Researcher: The target is RuvA, a Holliday junction branch migration subunit from Gammaproteobacteria. The site is a patch of strands with neighbouring loops and helices, and the binder is a nanobody, numbered sequentially.

Target: MIGRLQGVLAEKQPSWVILDVQGVGYEVDLPLSVFAGLPALNEPLTLWIHQVIREDANLLYGFARLEDRQLFRELIKVSGIGPKVALAILSSLESRQLLTVIQEGDLQSLTRVPGIGKKTAERLLVDLKDRLKSWQPQQMAKLELPMDAQQPKTDHRAEAEAALIALGYKPTEASRALSGIDPEGKDTQALIKAALQSVSR

Starting nanobody: EVQLVESGGGLVQAGGSLRLSCAASGFTVSNEFMGWYRQAPGKQRVVVASINTGGGTYYPDSVKGRFTISRDNAKNTVYLQMNSLKPEDTAVYYCAKIGTPRGGQHHWGQGTQVTVSS

Modeller: All structures and binding effects here are predictions, not measurements, and may be mistaken.

Researcher: Is binding worse or better with Y58H+P101L?

Modeller: Predicted far better, so this mutant becomes the baseline. In CDR2, histidine keeps tyrosine's contact with target V8 but loses its hydrogen bond to target N42's backbone. In CDR3, as the pose shifts, leucine trades proline's contacts with target L38, L45 and L47 for V34, A64, L143 and L145. Its reach may suit this hydrophobic patch, but neither substitution can be credited alone.

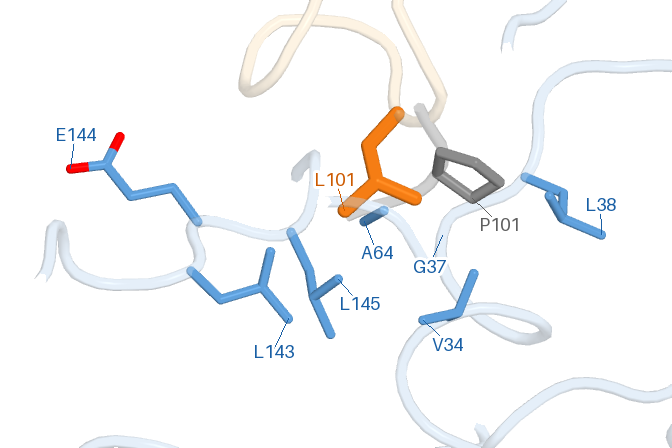
P101L beside target V34, A64, L143 and L145, with the old side chain gray, the new orange and target residues blue. Dashes in these pictures mark polar contacts in a single prediction; the discussion ignores those that don't recur across predictions.

Researcher: With F33I, would the complex be more or less stable?

Modeller: Much less stable, as modelled. The CDR1 phenylalanine lies against target Q6, G7, P44 and L45, and the mutant cannot be placed reliably. A flat ring probably covers that surface better than a branched chain.

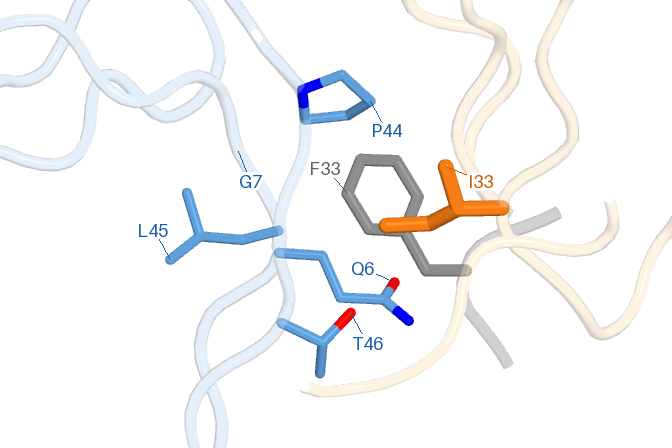
F33I with target Q6, G7, P44 and L45.

Researcher: True or false: S50I weakens binding.

Modeller: True, it is predicted to be far weaker. This CDR2 serine rests against target P44. Isoleucine may crowd it, though there is no dependable pose to confirm that.

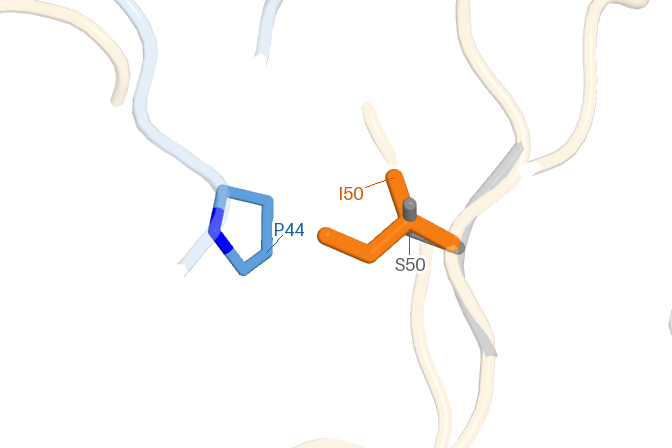
S50I overlaid on the baseline pose, beside target P44.

Researcher: Is binding worse or better with T100Y+L101I?

Modeller: Predicted worse. In CDR3, threonine hydrogen-bonds to the backbone of target T46 and A64, whereas tyrosine only leans on those residues. Isoleucine exchanges target L143 and L145 for L38 and L47 in a shifted pose. The lost bonds may matter, but either substitution could be responsible.

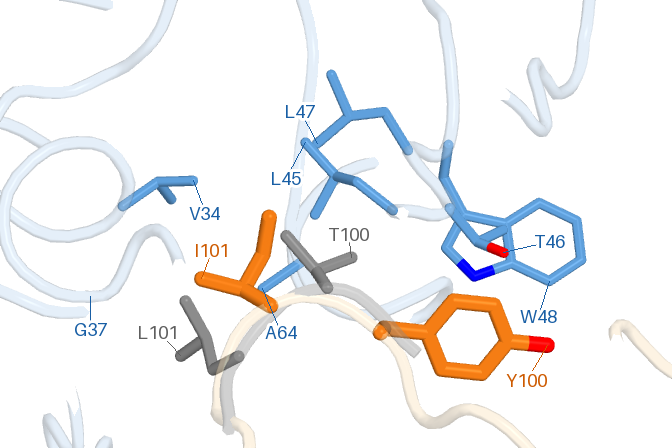
T100Y+L101I among target V34, T46, L47 and A64.

Researcher: Would T53N make the complex more or less stable?

Modeller: Far less stable in the prediction. This CDR2 threonine hydrogen-bonds to target Q6 through both backbone and side chain. The mutant has no convincing pose; perhaps the longer amide cannot reproduce the hydroxyl's geometry.

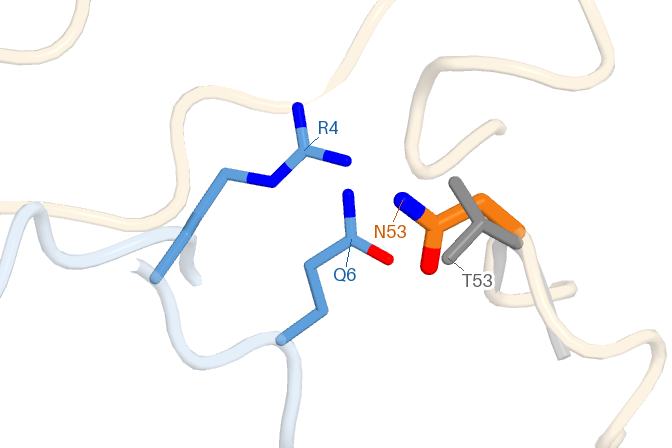
T53N overlaid on the baseline pose, near target R4 and Q6.

Researcher: True or false: H106A makes a weaker binder.

Modeller: True, and the computed loss is large. This CDR3 histidine only grazes target P44, yet the mutant lacks a reliable pose. The contacts do not explain it.

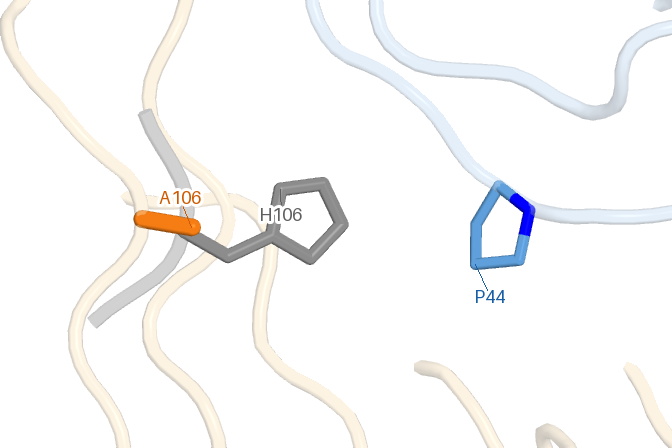
H106A overlaid on the baseline pose, near target P44.

Researcher: Does F33W+R102D bind worse or better?

Modeller: Worse, by prediction. Tryptophan keeps phenylalanine's partners, while CDR3 position 102 moves from target P39 to R65. The pose shifts, separating binder V47 and S50 from target P44 and breaking binder N31's backbone bond to target R4. Those losses may outweigh new contacts, such as binder Y37 with target E43.

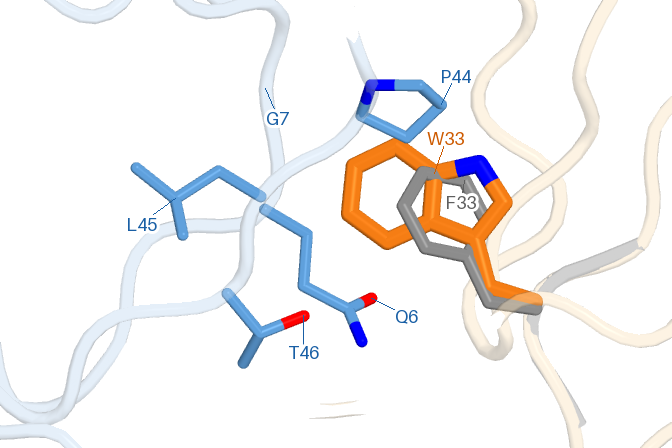
F33W with target Q6, G7, P44 and L45, the baseline overlaid on the new pose.

Researcher: Would the complex be more or less stable with T53S+T57Y?

Modeller: About equally stable, as modelled, so neither CDR2 substitution is kept. Serine preserves the bonds to target Q6 and adds one to R4, suggesting that a small hydroxyl residue suits position 53. Tyrosine loses position 57's backbone bond to target Q22, so opposing effects could be cancelling.

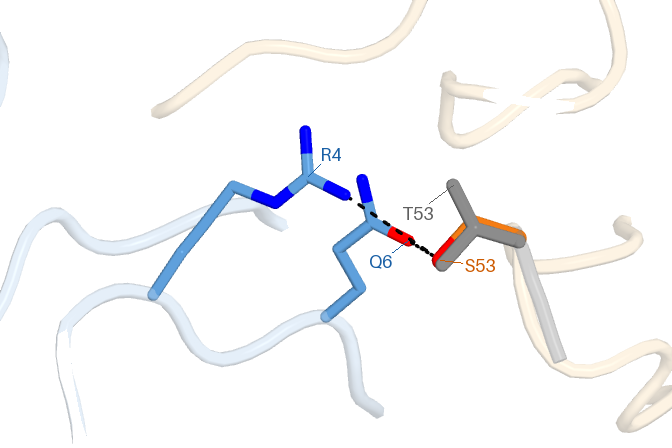
T53S beside target R4 and Q6.

Researcher: True or false: F33W alone weakens binding.

Modeller: True, predicted binding falls sharply. Phenylalanine's fit against target Q6, G7, P44 and L45 gives way to an uncertain pose, so being aromatic seems insufficient. The milder loss with F33W+R102D suggests that aspartate partly compensates.

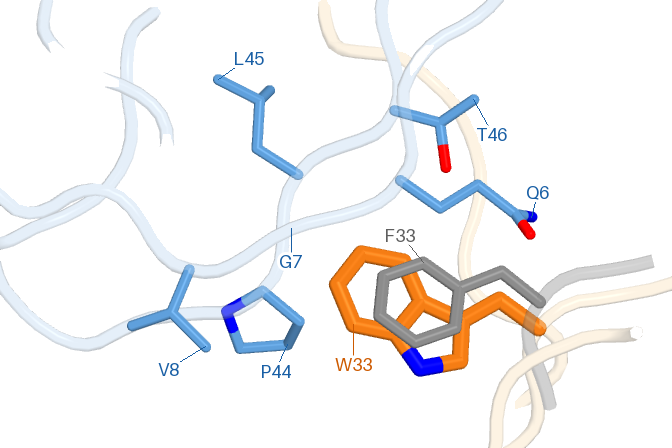
F33W among target Q6, G7, V8, P44 and L45.

Researcher: Is binding worse or better with I98L?

Modeller: Neither; it is predicted to stay about level, and the baseline stands. Leucine keeps this CDR3 position against target P44 but loses L45, and the loop's bonds to target T46 go. In the shifted pose, new bonds to target E43, Q6 and R4 may make up the difference.

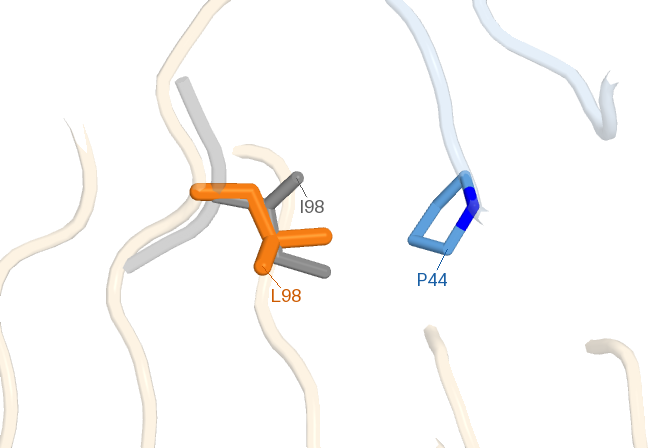
I98L beside target P44, the baseline overlaid on the new pose.

Researcher: Would G99Q+T100R leave the complex more or less stable?

Modeller: Much less stable, the prediction says. The original CDR3 pair hydrogen-bonds to the target backbone at T46 and A64. Long side chains may prevent that close approach, but the mutant's placement is uncertain and the two effects cannot be separated.

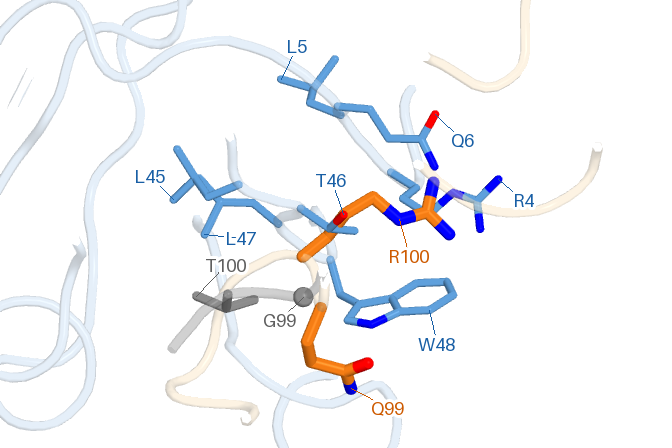
G99Q+T100R overlaid on the baseline pose, near target R4, Q6, T46 and W48.

Researcher: True or false: N31E+G56E weakens binding.

Modeller: True, by a wide computed margin. In CDR1, position 31 loses its backbone bond to target R4, and glutamate hardly reaches that arginine despite their opposite charges. In CDR2, E56 meets target Q22 more fully than glycine does. The lost bond or lost glycine flexibility could be the cost.

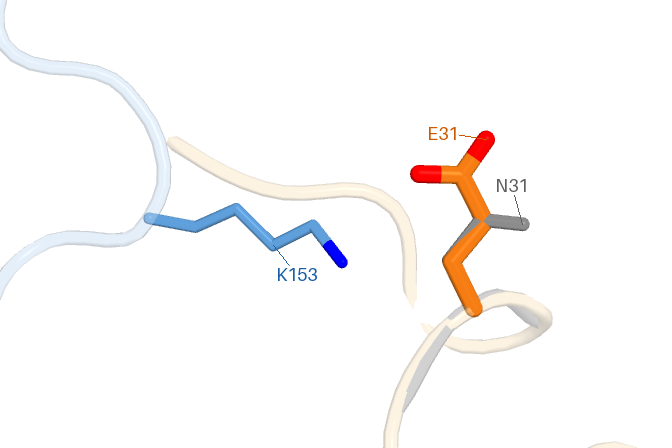
N31E with target K153, the baseline overlaid on the new pose.

Researcher: Is G104E worse or better for binding?

Modeller: Predicted worse. This CDR3 glycine just brushes target E144. Glutamate sits against target D148, and binder L101 loses target L143. Pairing two acids may be unfavorable, or the loop may need glycine's flexibility.

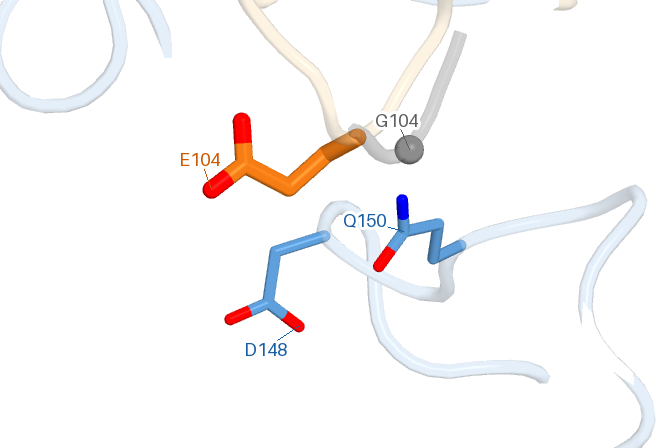
G104E near target D148 and Q150, the baseline overlaid on the new pose.

Researcher: With F33N+T100V, is the complex more or less stable?

Modeller: Far less stable, as computed. The nanobody sits differently, with N33 at target L32 and S92, and V100 at target A88 and S91. Removing both the ring and the hydroxyl probably undermines its hold around target P44 and T46.

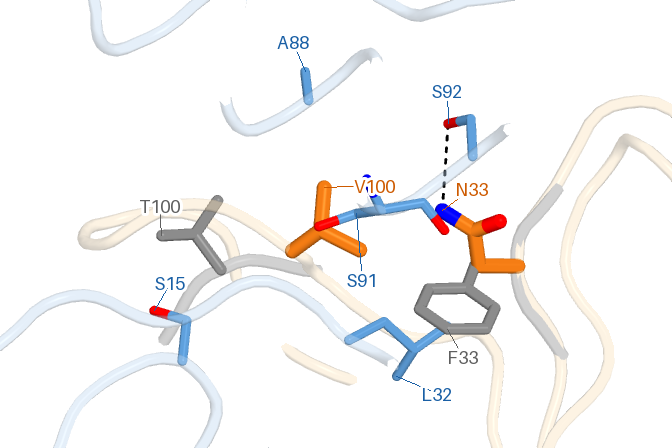
F33N+T100V near target L32, A88, S91 and S92, the baseline overlaid on the new pose.

Researcher: True or false: R102E makes a weaker binder.

Modeller: False, it is predicted to bind more strongly and becomes the baseline. Arginine touches target P39, while glutamate lies against target R65, where opposite charges plausibly help despite target E67 nearby. The pose shifts: binder Y37 and N52 gain bonds to target E43 and the Q6 backbone, while binder N31 loses its bond to target R4.

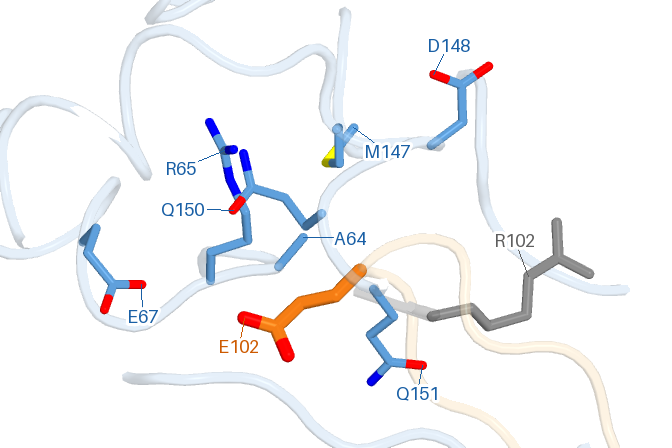
R102E beside target A64, R65 and E67.

Researcher: Is binding worse or better with N52S+G104S?

Modeller: Expected to be worse. In CDR2, S52 still touches target Q6 but lacks asparagine's bond to its backbone, perhaps being too short. S104 has no consistent partner, where glycine skims target Q151. Either could contribute.

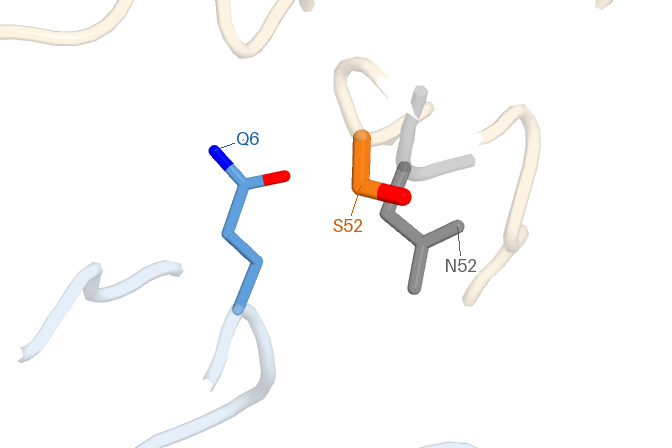
N52S beside target Q6.

Researcher: Would F33L+G54A make the complex more or less stable?

Modeller: Much less stable, by prediction. In a shifted pose, leucine retains target P44 and L45 but loses Q6 and G7, and alanine in CDR2 gives up glycine's faint contact with target Q6. That fits a preference for phenylalanine, though G54A may share the blame.

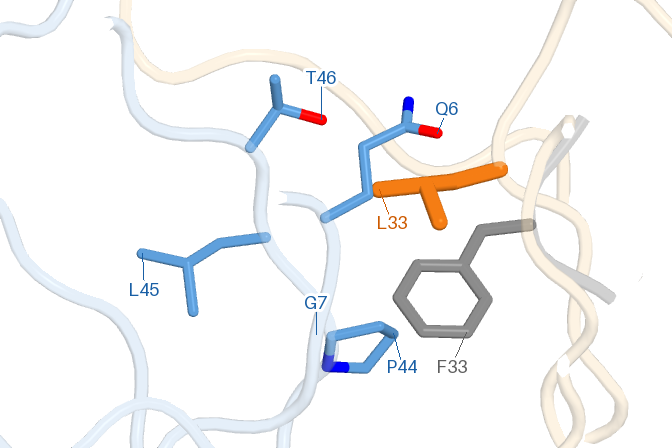
F33L with target Q6, G7, P44 and L45.

Researcher: Which design ranks highest overall?

Modeller: The one carrying Y58H+P101L+R102E. It is predicted to bind far better than the start, with moderate confidence in its interface.

Its sequence: EVQLVESGGGLVQAGGSLRLSCAASGFTVSNEFMGWYRQAPGKQRVVVASINTGGGTHYPDSVKGRFTISRDNAKNTVYLQMNSLKPEDTAVYYCAKIGTLEGGQHHWGQGTQVTVSS

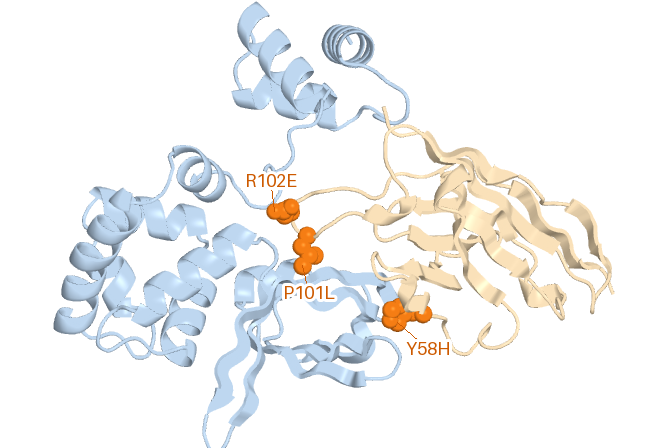
The whole complex, with the target pale blue, the binder pale orange and the Y58H+P101L+R102E side chains as orange spheres.

Researcher: What does this target want from a binder?

Modeller: The predictions favor phenylalanine at binder position 33, spanning target Q6, G7, P44 and L45, with asparagine at 52 and a small hydroxyl residue at 53 bonding to target Q6. Isoleucine or leucine at 98 suits target P44. Binder H58 and L101 are favored as a pair, the first against target V8 and Q22, the second ending up against hydrophobic target L38, L45 and A64. Glutamate at 102 suits target R65.

They argue against replacing binder F33, putting isoleucine at 50 or asparagine at 53, and trimming H106 to alanine. Glycine looks safest at 104, and bulky residues at 99 and 100 seem best avoided, though that last inference rests on paired substitutions.